How can a small protein grip a site that combines a β-strand, nonpolar side chains and scattered charges? The strand offers backbone hydrogen bonds, the nonpolar groups offer surface to hide from water, and any charge that gets buried needs a partner. Here the site belongs to a DUF5780 domain-containing protein from Clostridium, and the design is a 75-residue minibinder. Every structure and binding outcome below is a computed prediction, with no measurement behind it.

Target sequence: MVIPDYFEVNDEARVIVKNNTDKVVKKFTIGILMYDENGYPIKSGVLAGGSHLFNGKSDSANIQAGQTFGYDRAWNIYTDYGTVKQIIACVKTVEYYDGSKWSNDYYTYWEKEHLKNPLK

Starting binder: MPFVVYRFTRKKGKRRRLTGSVARAETLEEALALKKELESLPPPEGEEYLYLIDPADNPLVVIRFAEEEEEEEDN

This is the structural model for those sequences.
């Protein structure tokens, strides 16, 4: 087996999103599931809740219409239970500056489908 | 309400990125069936595909689960 030259992000999770609306996104919440290189689920570290589901928040995202967000930030997930090599995520809620919100009616299905299950 | 099946791709040891919105369905049951059909097809050699479903009206589309940057990928 060849020793790979790659970067590991053991303590952080990064998700890049694009605002596909014509409104400025004020803030959002997101669920993140973590896996090892082989797709087996990993818990977040104790300081991040010690759970297979990590709940991320971005309280001041301020994402302009059509813009991407997330390249310059990450959530601290800490890796007490193994090396995280893969993640998936599902946006749960979005809030706009007028106070209106969008909630993901699929989120519970996404969680049930993937939580504690290996990646395909 | 409509759903989209998104394809995410990675090469071994790399992070996943969105490489297509490959199907759209009016119901979750239809979207799941399309995902299952797509999963039966082998990916190109050296690549892994992951299909994820999300509502078409989601304001925020996930485009990458990754480190900030990979300057370039070898094949």

Each step mutates the parent, meaning the best binder so far. At the start, the binder's fourth strand pairs with the target backbone between R14 and N20.

## Step 1: R16K and L60E

Binder R16 hydrogen-bonds to target Q86, while fourth-strand L60 nestles among target residues including V17, F28, V91 and V94. What happens with lysine and glutamate in their places?

Result: Predicted affinity is far lower, and no reliable bound arrangement emerges. Putting a charge in a nonpolar pocket is a likely cost, though R16K may contribute.

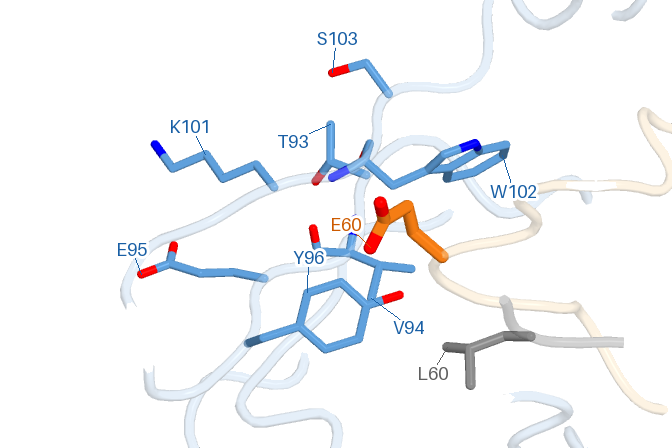
L60E is overlaid on the parent's pose near target V94, Y96 and W102, with the old side chain gray, the new one orange and target residues blue. Each close-up shows one of several predicted models, with close polar atoms joined by dashes; a bond that most other predictions lack is treated as absent in the text.

## Step 2: D54R and L60T

Third-strand D54 hydrogen-bonds to target N104. How does the binder fare if this charge is reversed and the pocket residue L60 becomes threonine?

Result: It is much less likely to bind, by the model, and cannot be placed with confidence. Threonine may underfill the pocket, and arginine may be too long to replace aspartate.

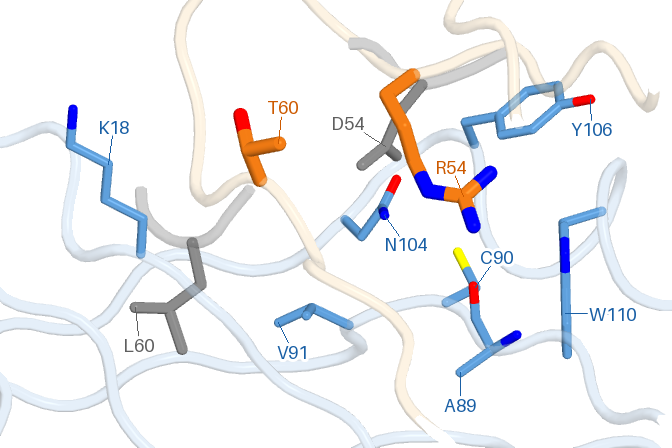
L60T and D54R are overlaid on the parent's pose near target V91, N104 and Y106.

## Step 3: L50E and P59I

Third-strand L50 touches target L119. Binder loop residue P59 makes a backbone hydrogen bond with target N20 and rests against target T21, V94, Y96 and W102. What do glutamate and isoleucine do here?

Result: The pair is predicted to weaken binding greatly, leaving no dependable pose. Proline may shape the entry to the fourth strand, while glutamate is a poor match for a leucine neighbor.

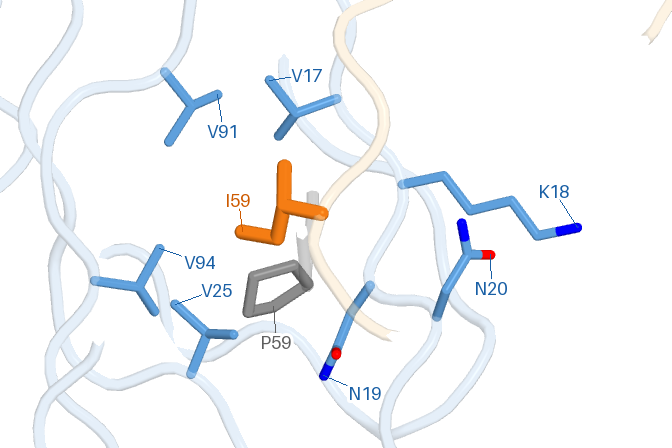
P59I is shown with target N19, N20 and V94.

## Step 4: N58S and E68K

In the binder's loops, N58 leans on target W102 and E68 grazes target R14. What follows from shortening one and reversing the other's charge?

Result: Predicted binding is reduced. S58 still meets W102, and K68 only brushes target N10, E12 and R14. Binder D57 loses its hydrogen bond to W102, suggesting a disturbed loop.

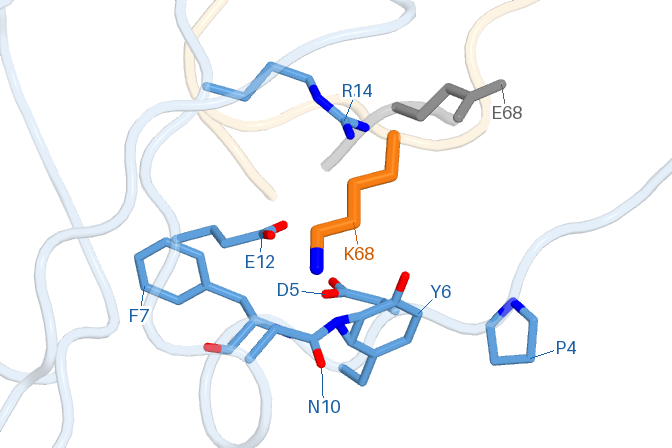
E68K is shown with target N10, E12 and R14.

## Step 5: R16D and R64Y

Second-strand R16 hydrogen-bonds to target Q86, and fourth-strand R64 lies against target I16, pairing with its backbone. How do aspartate and tyrosine compare with these binder arginines?

Result: This is a poorer predicted binder. D16 still bonds to Q86, but Y64 leaves I16 for target I88 and the backbone of A89. Binder R10 and G13 lose their bonds to target E37, with R10 gaining one to target K85. Disrupted strand pairing may be part of the cost.

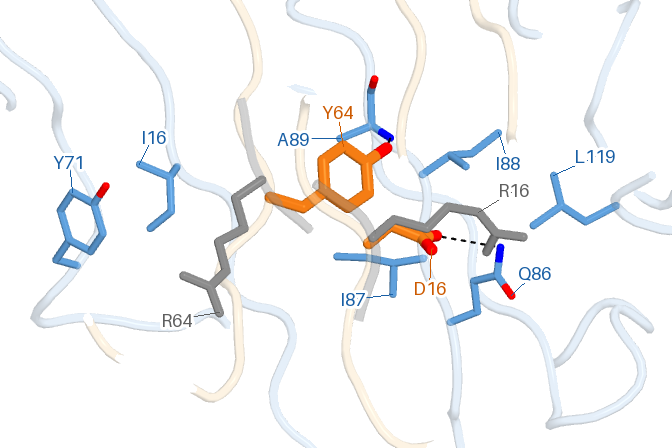
R64Y and R16D appear with target I16, Q86, I88 and A89.

## Step 6: I53S and N58S

Binder I53, in the third strand, touches target Y106, and binder N58 touches target W102. What if both become serine?

Result: Predicted affinity is much lower. Both serines keep their aromatic neighbors, but binder D57 loses its bond to W102, and binder P59 loses target T21. The drop exceeds that of step 4, which shared N58S, hinting that position 53 prefers a nonpolar residue.

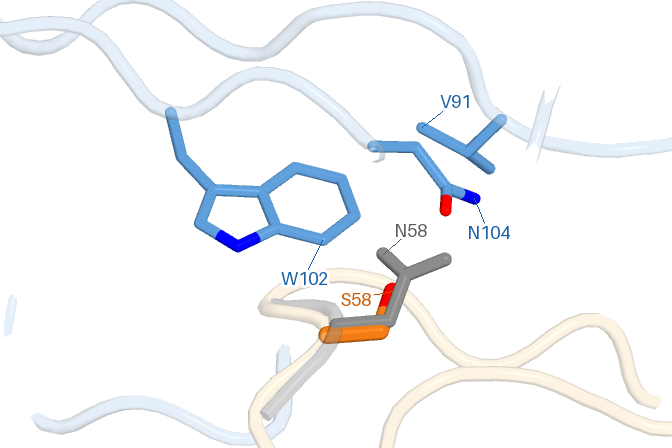
N58S is shown with target V91, W102 and N104.

## Step 7: L50D and V62L

Binder L50 meets target L119, and fourth-strand V62 meets target V15. What comes of an acid at the first position and an extra carbon at the second?

Result: Predicted binding is sharply reduced. D50 has no lasting contact, L62 moves to target A89, and binder R10 loses its polar links to target E37 and Q86. Lost nonpolar packing or crowding along the strand could be responsible.

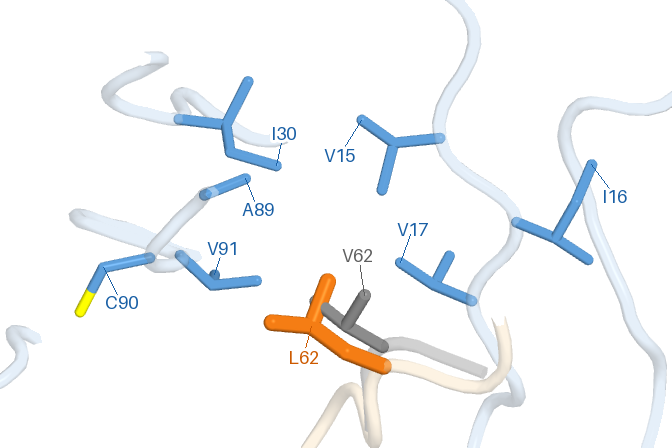
V62L appears among target V15, V17 and A89.

## Step 8: G13Q and I63W

The backbone of binder loop residue G13 hydrogen-bonds to target E37. Fourth-strand I63 pairs with target I16 and touches target T68. How does the site respond to larger residues at both positions?

Result: The variant is less likely to bind, by the model. Q13 only skims target E8 and E37. W63 keeps the pairing and trades T68 for target K18, while binder F65 loses target V15. Either bulkier residue may unsettle the local fit.

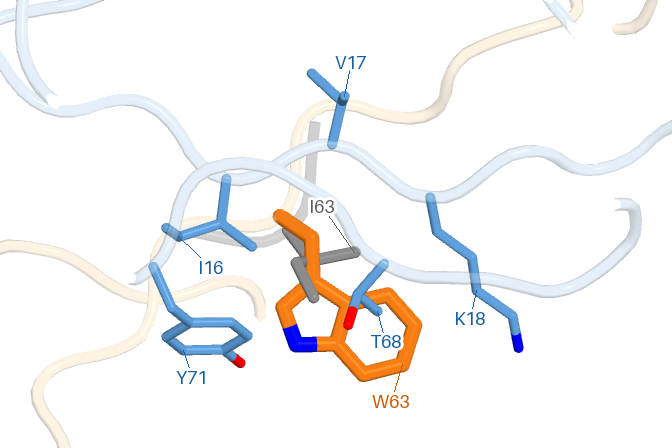
I63W is shown with target I16, K18 and T68.

## Step 9: R10N and N58V

In the binder's first strand, R10 forms a salt bridge with target E37 and hydrogen-bonds to target Q86. Binder N58 rests on target W102. What is the effect of asparagine and valine, respectively?

Result: Predicted affinity is lower. V58 retains W102, but N10 scarcely reaches target Q86 and K120, and binder G13 lets go of E37. Asparagine probably lacks the length and charge needed to stand in for arginine, although N58V may also matter.

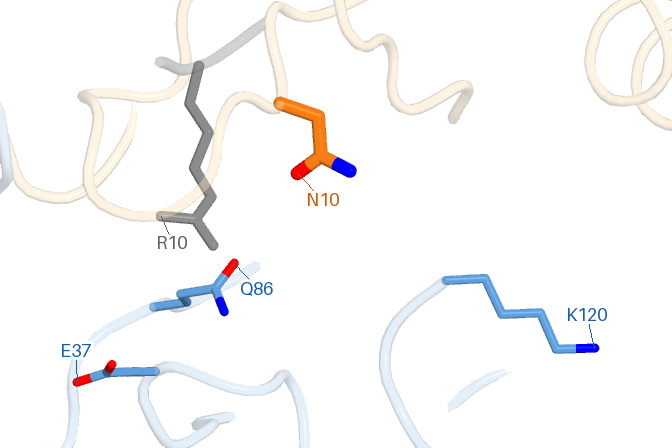
R10N appears with target E37, Q86 and K120.

## Step 10: D57V and V62L

Binder loop residue D57 lies against target W102 and hydrogen-bonds to it, while binder V62 contacts target V15. What happens when D57V accompanies V62L?

Result: These mutations are predicted to weaken binding substantially. The binder shifts, V57 has no stable partner, and L62 meets target V2, V17 and I30. Valine's side chain cannot accept a hydrogen bond, which may loosen the loop, but V62L has now featured in two large losses.

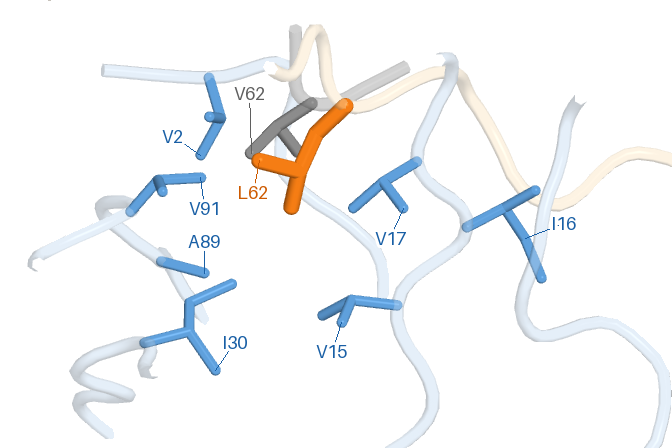
V62L is shown with target V2, V15, V17 and I30.

## Step 11: L50T and E68F

Binder L50 sits against target L119, and E68, in the binder's tail, lightly touches target R14. Where do threonine and phenylalanine leave the design?

Result: It becomes a poorer predicted binder. F68 settles against target E12, but T50 hardly reaches L119, and the hydrogen bonds from binder R10 and G13 to target E37 disappear. As in steps 3 and 7, replacing a nonpolar residue at position 50 may be costly.

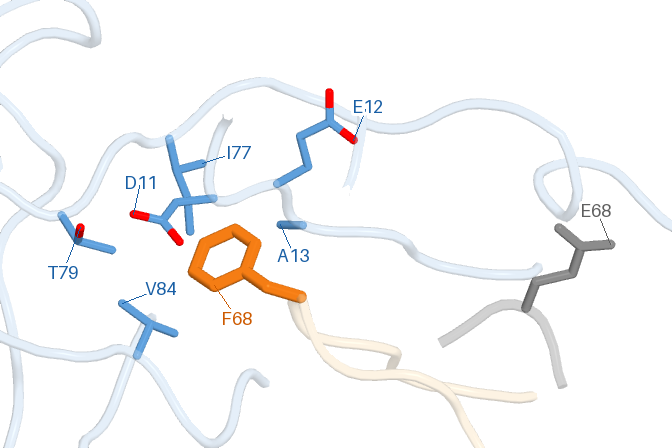
E68F appears near target E12, I77 and V84, with the parent overlaid on the new pose.

## Step 12: L60S and V61W

Binder L60 occupies the target's nonpolar pocket, and its neighbor V61 pairs with target K18 and touches target N20. What if the first shrinks and the second grows?

Result: The design is far less likely to bind, by the model, and has no trustworthy pose. Serine probably leaves the pocket underfilled, though tryptophan's effect cannot be separated out.

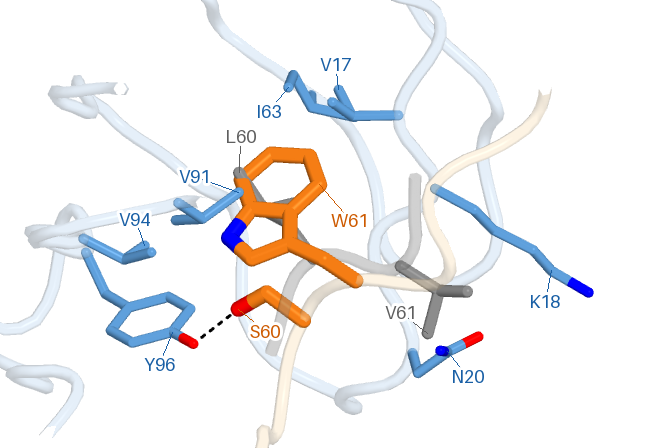
L60S and V61W are shown with target V17, K18, N20 and V94.

## Step 13: R64V and E67L

Binder R64 pairs with target I16, and E67, just past the fourth strand, touches target V9. How does exchanging both charges for nonpolar side chains play out?

Result: Predicted binding is improved, and this variant becomes the parent. V64 preserves the pairing, while L67 lies against target V84, K85, Q86 and I87. Valine's preference for strands and leucine's new packing may both help. The gain comes despite lost hydrogen bonds from binder R10 and G13 to target E37.

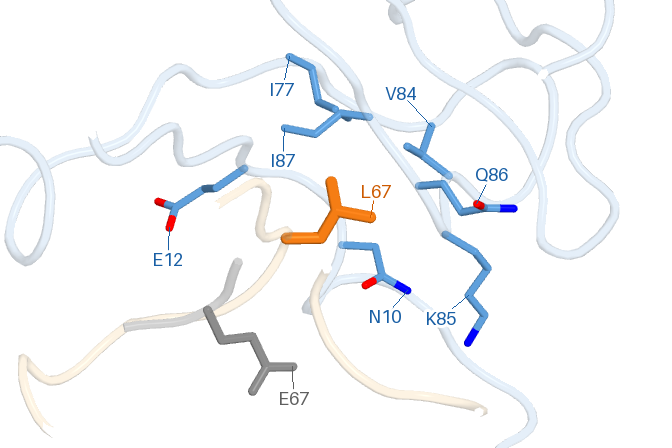
E67L appears near target V84, K85, Q86 and I87, with the previous parent overlaid on the new pose.

## Step 14: I63L and A66S

In the binder's fourth strand, I63 pairs with target I16 and touches target T68, while A66 pairs with target R14. What do two conservative mutations change?

Result: Predicted affinity is higher, so both join R64V and E67L in the parent. The backbone bonds persist, and L63 now rests on target K18 in place of I16 and T68. Leucine may suit the lysine's hydrocarbon stem, but the contacts do not clearly explain the gain.

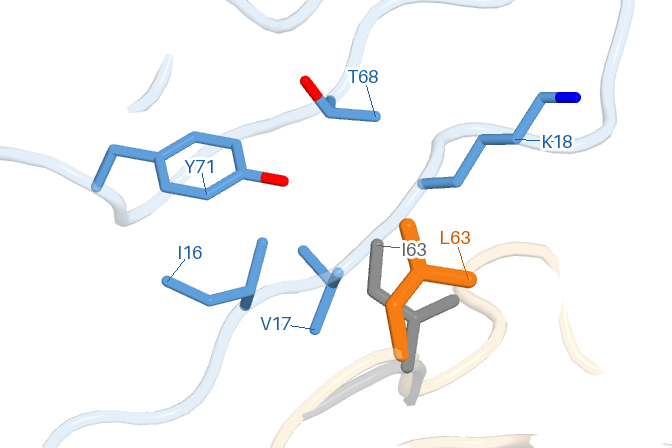
I63L is shown with target I16, K18 and T68.

## Step 15: F3M and L60E

Binder F3, in the first strand, touches target Y106, and binder L60 still occupies the pocket around target F28. How does this parent respond to methionine and glutamate?

Result: Predicted binding is reduced. M3 keeps Y106, and E60 sits among target V17, F28, V91 and V94, while binder L32 loses target Y109 and binder P59 loses target T21. Unlike in step 1, a pose survives, but burying a charge probably remains costly.

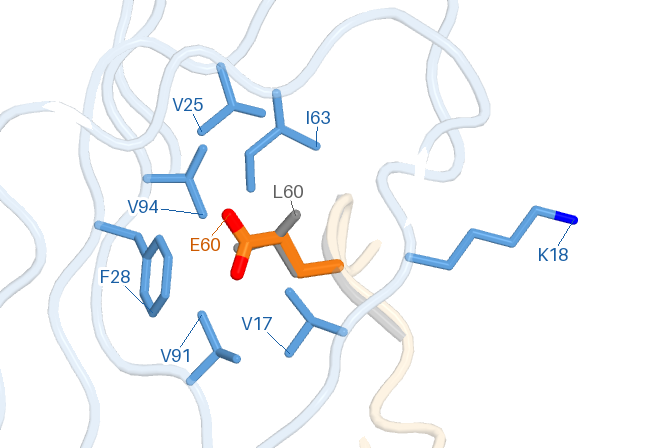
L60E appears among target V17, F28, V91 and V94.

## Step 16: D57I and N58F

Binder D57 and N58 both lie against target W102, with D57 also forming a hydrogen bond. What happens when this tryptophan is offered nonpolar neighbors?

Result: The variant is a much poorer predicted binder, with no convincing placement on the target. The loop may depend on aspartate's hydrogen bond, or on the turn geometry that aspartate and asparagine readily adopt.

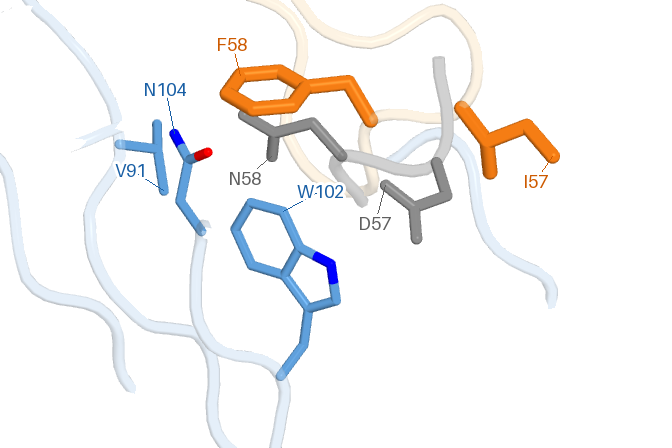
N58F and D57I are shown with target V91, W102 and N104.

## Step 17: L32E and I53V

L32, on the binder's helix, touches target Y109, and binder I53 touches target Y106. What follows from adding a charge at one and trimming a carbon from the other?

Result: Predicted binding is essentially unchanged, and the parent is retained. E32 still meets Y109, though near the like charge of target E113, and V53 makes no persistent contact. These positions appear to allow some latitude.

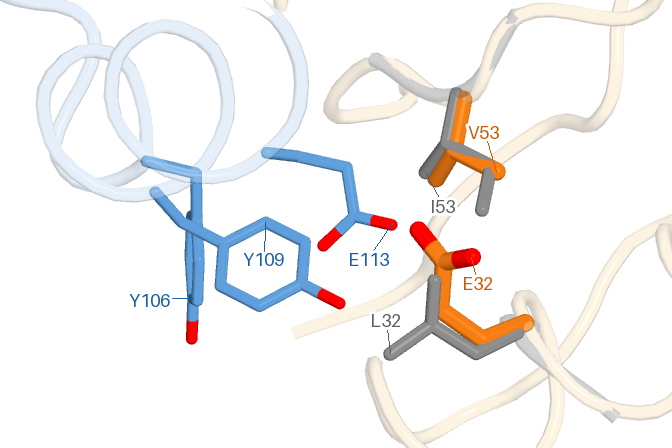
L32E and I53V appear with target Y106, Y109 and E113.

## What this target wants

The best design comes from step 14. It carries I63L, R64V, A66S and E67L, and its predicted affinity is far higher than that of the starting binder.

Final binder: MPFVVYRFTRKKGKRRRLTGSVARAETLEEALALKKELESLPPPEGEEYLYLIDPADNPLVVLVFSLEEEEEEDN

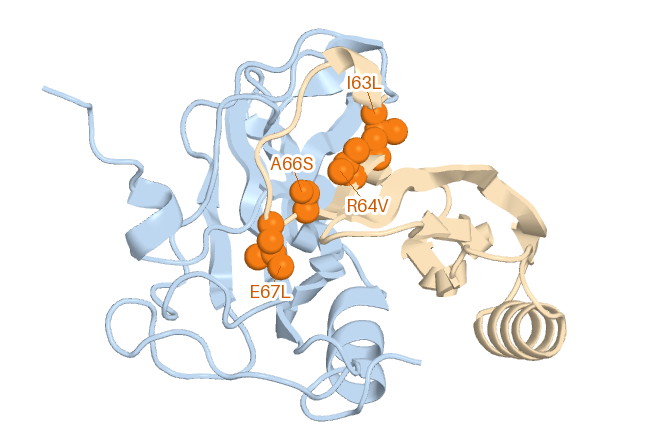
The final complex shows the target in pale blue and the binder in pale orange, with side chains changed from the start as orange spheres.

Because the mutations came in pairs, preferences at single positions are inferences. The predictions favor a binder strand whose positions 61, 63, 64 and 66 pair with the backbone of target K18, I16 and R14. They favor mostly nonpolar side chains along it: leucine at 60 in the pocket around target F28, valine at 62 and 64, leucine at 63, and leucine at 67 against target V84 to I87. Serine is accommodated at 66, and binder F65, never mutated, covers target I87 to A89.

Around that strand, the favored design keeps its D57, N58 and P59 loop against target W102, leucine at 50 beside target L119, and arginine at 10 for a salt bridge with target E37. Nonpolar binder residues cover target Y106 and Y109.

The predictions argue against charged or small polar residues at binder positions 50 and 60, nonpolar replacements for D57, leucine at 62, and large aromatics at 63 or 64. They favor nonpolar surface where its size fits and where the backbone pairing stays intact.